# A minibinder against a peptidase S9 domain

A tryptophan in a loop at the very start of the target chain marks one end of this binding site, which also takes in a β-strand edge and the helices on either side of it. The target is a peptidase S9 prolyl oligopeptidase catalytic domain-containing protein from Pseudomonadota, and the binder is a 69-residue miniprotein. All structures and binding outcomes here are computed predictions, not measurements.

Target sequence: MWGVSLGGYYAPRATAYERRIRACIALSGPFEWKEIWGTLPLLTREAFRVRSHCISEADALKNAASLSMKDAAVKIACPIFIVTGREDRLVPASHAERLAKAVSGPVELLIVEDGGHNANNRPYRYRSRTADWLAGQLGLPRI

Starting binder: SSDLVAVGFEGAFFIFDLEEGRIVREIGADRESVERLLRMFERLRDEGKLSRRLAERLIRELRRYLREN

Structure prediction before any mutation:
């Protein structure tokens, strides 16, 4: 599905370039799309090809190779909460670790040790923590 | 100026404007992603972890989004 991992890439990317963003939550996004291209399901690669208006898989890979946080991550100055699953076979946890090391601002990284892609097999492990973290960033007391 | 929050959540991407209580950008949003975010803000409201005023504005915006999409 074209939306898989996309939010986890686009949230930190937007945060790198939009100064009005004061907090970011990113779930299982690639640091480098070209590194995961070969492990993406065939339907996901085909959806990417169609949505990017490429006529070949080689052209689609070239476009995907431009999707990288390499230059953008350092521009992230606001707080960011990053979640990944240790067992994620679609987007290895190393992508989240690289993002966490590269950002300039405060970072929290949650690796769900028994979590798969998006940690969706373990939603209890991260949803309350991300919600609580966001509330804290917005400066509101807990009861 | 506006306070924005970026949320990349389960394949979807949102930017919320906290002053207006609006979604200003979304990519890959599906009904389930919006419903999960709605439940997150409802929980924060009910547990007193987010101001009631802010939470109700965000909840109203997400409910409007579900009605229109």

In the starting design, the binder's first strand pairs with the target backbone from Arg20 to Leu27. On one side, binder Phe13 rests on the target helix carrying Tyr10, Ala11 and Ala14. On the other, the binder's first helix lies along the target's C-terminal helix, near Arg127 and Ala131. Every change is made in the binder, and each mutant is built on the running best, initially the starting design.

## The flanking helices

Predicted affinity after changing phenylalanine 13 to leucine and arginine 36 to glutamate turns out about the same. Leu13 still meets target Tyr10 and Ala11 but no longer reaches Ala14. Glu36 forms a salt bridge with target Arg127, where the original arginine puts like charges side by side. A loss of packing may offset a gain in charge pairing, though this mutant alone cannot separate them. Neither change is kept.

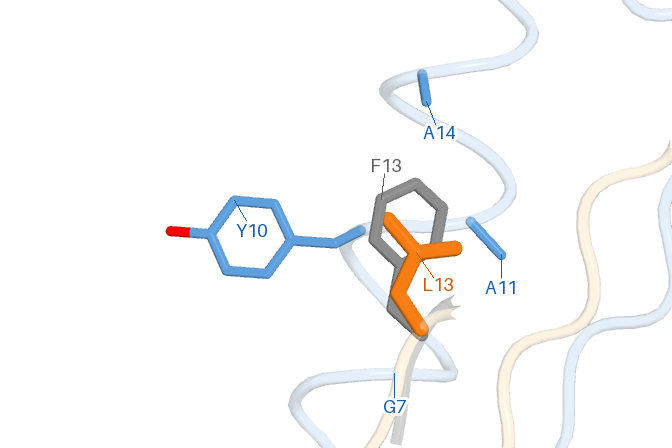
Phenylalanine 13 to leucine beside target Tyr10, Ala11 and Ala14, with the old side chain in gray, the new one in orange and target residues in blue. Each close-up shows one of several predicted models, with close polar atoms joined by dashes; the discussion ignores those that don't recur across predictions.

One would expect the mutant with leucine 18 to tyrosine and methionine 40 to glutamine to bind more weakly than the running best. Tyr18 keeps the leucine's contact with target Leu138 and adds a hydrogen bond to target Arg22. Gln40 lies against target Arg127, giving up the methionine's contact with target Ala131. The lost nonpolar contact may outweigh the new hydrogen bond, but either change could be responsible.

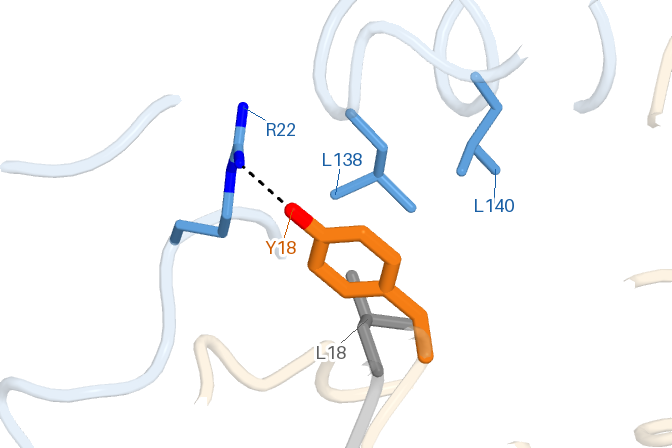
Leucine 18 to tyrosine, with target Arg22, Leu138 and Leu140.

Put simply, changing leucine 54 to phenylalanine is predicted to make the binder stick less tightly. Leu54, in the second helix, only grazes target Leu138, and Phe54 makes no lasting contact with the target. So small a difference explains little, although the larger ring might disturb the binder's own packing.

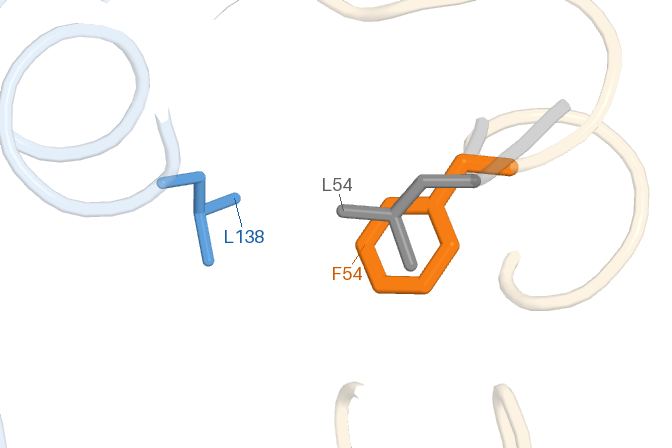
Leucine 54 to phenylalanine, with target Leu138.

## The paired strand

With alanine 6 changed to tyrosine, the binder falls far short of the running best in predicted binding. Ala6 tucks its methyl group against target Ala11 and Ile21, while its backbone hydrogen-bonds to target Ala23 and Ile25. With tyrosine there, the binder cannot be placed reliably on the target. The likely reason is that an aromatic ring cannot fit this space without pushing the strands apart.

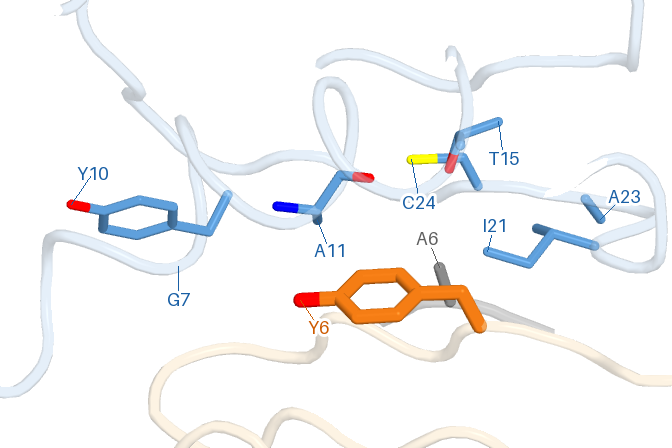
Alanine 6 to tyrosine among target Tyr10, Ala11, Thr15, Ile21 and Ala23.

Computed affinity after changing leucine 4 to isoleucine and leucine 18 to tyrosine turns out far lower. In the running best, Leu4 nestles against target Glu18, Arg20 and Ile21 and makes backbone hydrogen bonds to target Arg20 and Arg22, while Leu18 touches target Leu138. The mutant has no dependable bound arrangement, so its contacts cannot be read. Isoleucine's branch next to the backbone may fit poorly, but Tyr18 also appears in an earlier weaker mutant and may share the blame.

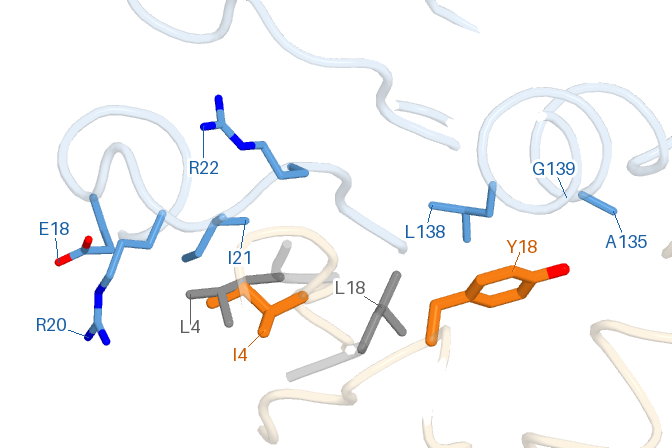
Leucine 4 to isoleucine and leucine 18 to tyrosine, with target Glu18, Arg20, Ile21, Arg22 and Leu138.

## Either side of the sheet

One would expect changing phenylalanine 13 to leucine, this time alone, to weaken binding relative to the running best. The phenylalanine ring spans target Tyr10, Ala11 and Ala14, whereas leucine holds only Ala11. The binder shifts, gaining contacts with target Gly7, Ile25 and Leu27 but losing those of its Leu4 with target Glu18 and its Leu18 with target Leu138. The result suggests that Glu36 compensates for Leu13 in the first mutant.

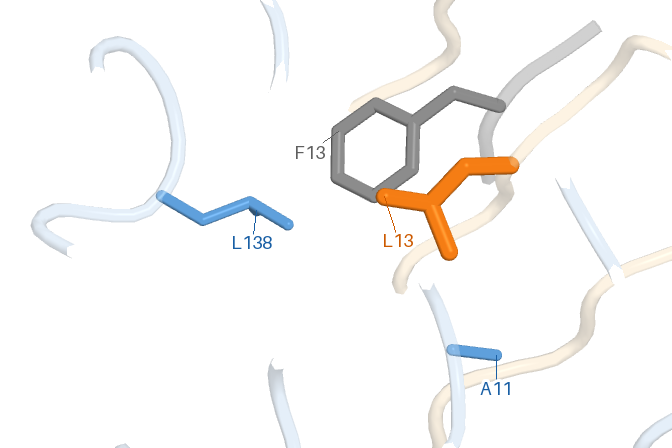
Phenylalanine 13 to leucine, with the old binder laid onto the new pose and target Ala11 and Leu138 drawn.

Changing glycine 28 to asparagine and arginine 36 to glutamate is predicted to make the binder stick more tightly. Asn28 reaches target Trp2 from a loop where glycine has no steady partner. Glu36 again replaces a repulsion with a salt bridge to target Arg127, although binder Arg39 now sits near that positive charge. Binder Phe9 also picks up target Leu27. A benefit from the charge reversal fits both Leu13 mutants, but neither change is tested alone. Both are carried forward in the new running best.

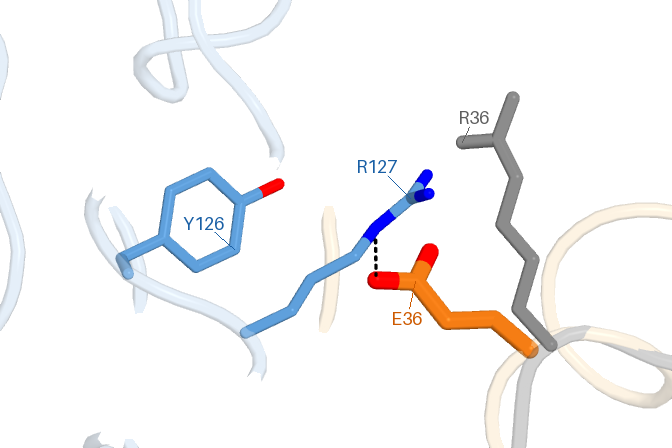
Arginine 36 to glutamate, with target Tyr126 and Arg127.

The binder carrying serine 2 to glutamine and phenylalanine 41 to tyrosine greatly underperforms the running best in modelled binding. Ser2 hydrogen-bonds to the backbone of target Arg19 and leans on target Arg20, while Phe41, in the first helix, just brushes target Leu134. No trustworthy complex emerges for the mutant. Glutamine may be too long to replace the serine, or the tyrosine hydroxyl may be unwelcome in nonpolar surroundings.

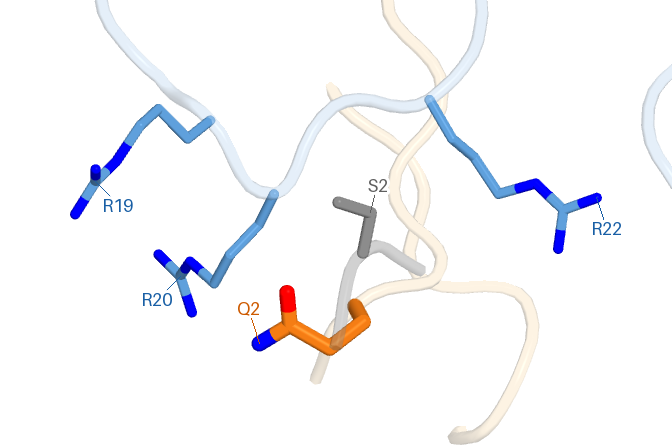
Serine 2 to glutamine, with target Arg19, Arg20 and Arg22.

## The hairpin turn and the target's N-terminus

Predicted affinity after changing glycine 11 to aspartate turns out far higher. Gly11, in the turn between the binder's first two strands, only skims target Gly3, Leu6 and Gly7. Asp11 hydrogen-bonds to the target backbone from Trp2 through Leu6 and also rests against Trp2. This loop leads into a helix, and its backbone NH groups probably cradle the carboxylate, as often happens at the start of a helix. Elsewhere, binder Phe41 settles onto target Leu134 as binder Met40 leaves it. Asp11 joins the running best.

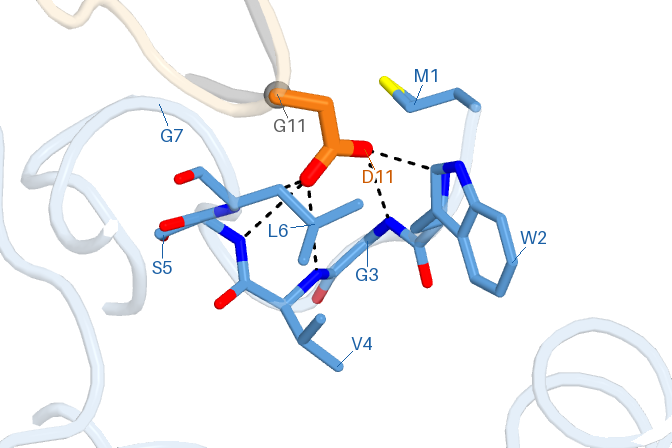
Glycine 11 to aspartate, with the target stretch from Met1 to Gly7.

One would expect the phenylalanine 13 to serine mutant to bind far more weakly than the running best. Serine gives up the contacts with target Tyr10, Ala11 and Ala14 and scarcely reaches target Gly7. Nearby, binder Asp11 loses its hold on target Trp2 and Gly3. Together with the leucine results, this suggests that a broad nonpolar ring is needed to cover the helix, and that it may also steady the turn.

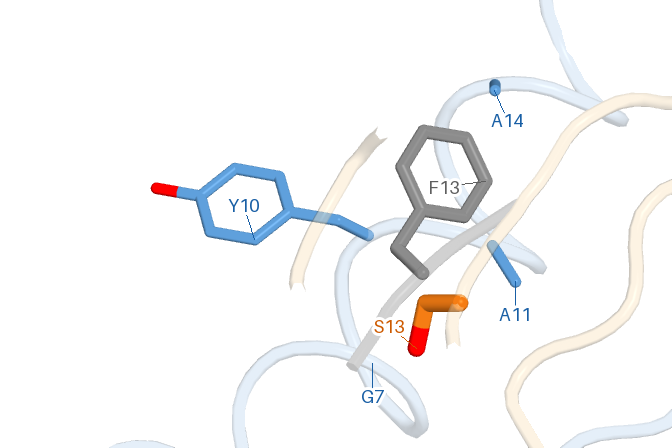
Phenylalanine 13 to serine, with target Gly7, Tyr10, Ala11 and Ala14.

Put simply, changing glutamate 10 to aspartate leaves the binder predicted to stick about as before. Both residues touch target Asn118 and make a backbone hydrogen bond to target Gly7. The shorter acid gains a hydrogen bond to Asn118 but loses the backbone bond to target Leu6, apparently an even trade. The running best keeps Glu10.

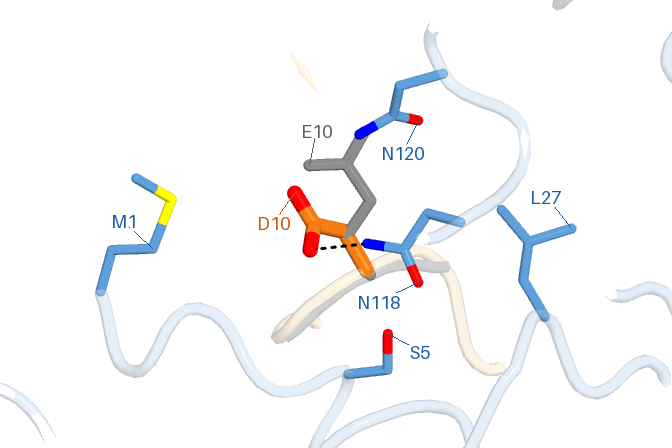
Glutamate 10 to aspartate, with target Ser5, Leu27, Asn118 and Asn120.

## The hairpin and the target's C-terminal helix

With valine 5 changed to phenylalanine and leucine 44 to phenylalanine, the binder trails the running best by a wide margin in predicted binding. Phe5 keeps the valine's contact with target Ala23 and adds target Ile25 and Leu134. Phe44 stays on target Ala131 but exchanges Ala135 for Leu134. Meanwhile, binder Ala6, Glu10 and Phe41 lose their packing against target Ala11, Asn118 and Leu134, respectively. Two rings converging on Leu134 may overfill the interface, though the share of each is unknown.

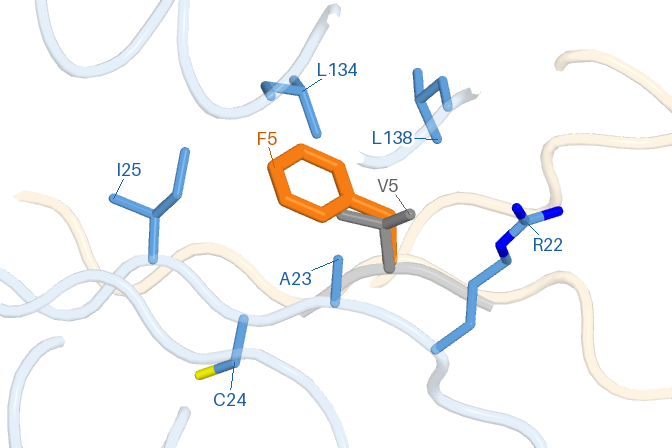
Valine 5 to phenylalanine, with target Ala23, Ile25, Leu134 and Leu138.

Modelled affinity after changing alanine 12 to glycine turns out lower. Either residue, at the start of the second strand, makes only glancing contact with target Gly7, so the effect looks indirect. Binder Asp11 lets go of target Trp2 and binder Leu4 of target Glu18, although binder Val5 and Val7 gain nonpolar contacts. Glycine's flexibility may loosen the hairpin.

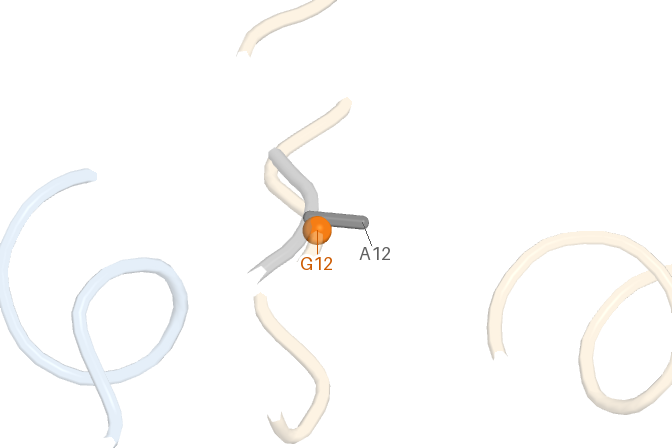
Alanine 12 to glycine, with no target residue close enough to be drawn.

One would expect the phenylalanine 41 to serine mutant to bind more weakly than the running best. Phe41 lies against target Leu134, whereas serine has no stable contact with the target. Binder Val5 picks up Leu134, and binder Leu50 moves from target Leu138 to Leu140. These adjustments presumably fail to fill the space that the ring leaves.

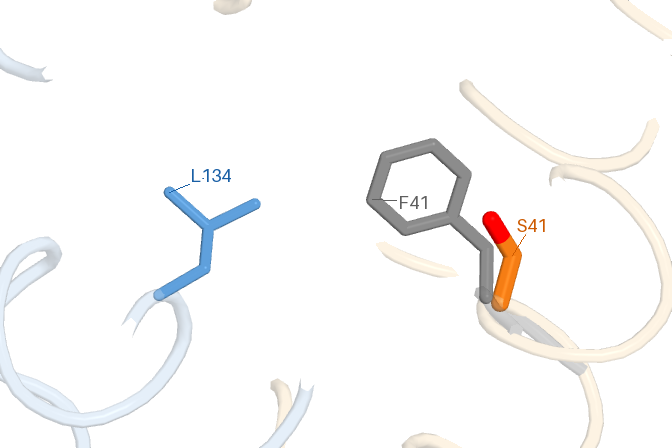
Phenylalanine 41 to serine, with target Leu134.

Changing phenylalanine 9 to tryptophan and arginine 57 to asparagine is predicted to make the binder stick more tightly. Phe9, at the end of the first strand, touches target Ile25 and Leu27. Trp9 instead reaches Tyr126 and Thr130 on the target's C-terminal helix, and binder Val7 takes up the contact with Ile25. Binder Asp11 loses its hydrogen bond to target Trp2. Position 57 has no steady target contact in either form, so the larger ring is the likelier cause, though it is not tested alone. Both changes enter the running best.

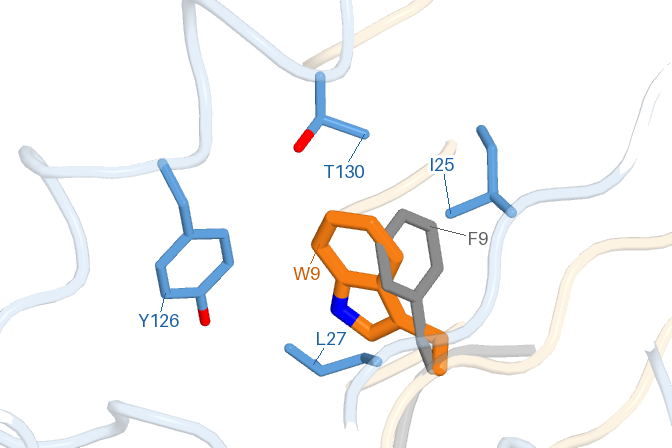
Phenylalanine 9 to tryptophan, with target Ile25, Leu27, Tyr126 and Thr130.

The binder carrying glutamate 10 to glutamine and leucine 18 to methionine roughly matches the running best in predicted binding. Gln10 repeats the glutamate's contacts with target Gly7, Asn118 and Asn120, which suggests that the charge is dispensable. Met18 touches target Leu138 just as leucine does. The gains and losses elsewhere appear to balance, and neither change is kept.

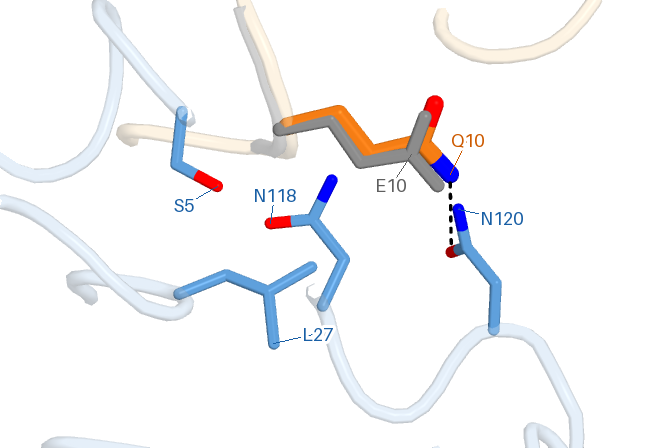
Glutamate 10 to glutamine, with target Ser5, Leu27, Asn118 and Asn120.

## The whole interface

The best design overall combines phenylalanine 9 to tryptophan, glycine 11 to aspartate, glycine 28 to asparagine, arginine 36 to glutamate and arginine 57 to asparagine. It is predicted to bind far better than the starting design, and its interface is modelled with confidence.

Final binder: SSDLVAVGWEDAFFIFDLEEGRIVREINADRESVEELLRMFERLRDEGKLSRRLAENLIRELRRYLREN

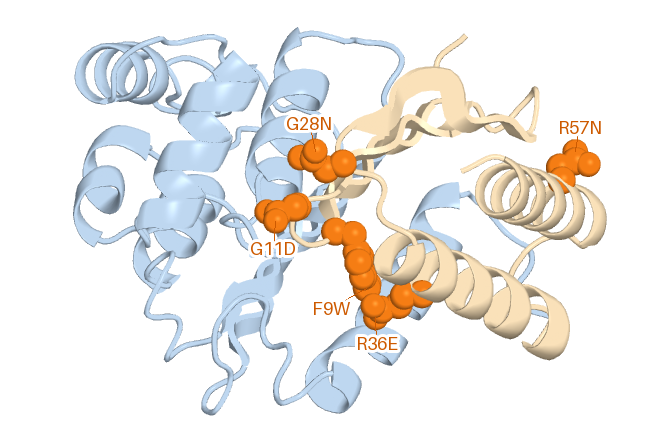
The whole final complex, with the target in pale blue, the binder in pale orange and the side chains that differ from the start as orange spheres.

The predictions favor a binder that pairs a strand with the target from Arg20 to Leu27, with leucine at position 4 and small side chains at positions 5 and 6. In the turn that follows, aspartate at 11 gives the clearest single gain, apparently by engaging the backbone of the target's N-terminal loop. Alanine is preferred to glycine at 12, and phenylalanine at 13 covers the helix bearing target Tyr10.

Against the target's C-terminal helix, the predictions favor phenylalanine at binder position 41. They probably also favor tryptophan at 9 and an acid at 36 facing target Arg127, though each is seen only alongside another change. Binder position 10 accepts aspartate or glutamine, and position 18 appears to accept methionine.

The changes to avoid are a bulky residue at binder position 6, smaller side chains at 13 or 41, and phenylalanine at 54. Paired phenylalanines at 5 and 44, glutamine at 2 with tyrosine at 41, and both combinations containing tyrosine at 18 are also predicted to weaken binding. Added bulk seems to help only where the existing strand pairing and packing can accommodate it.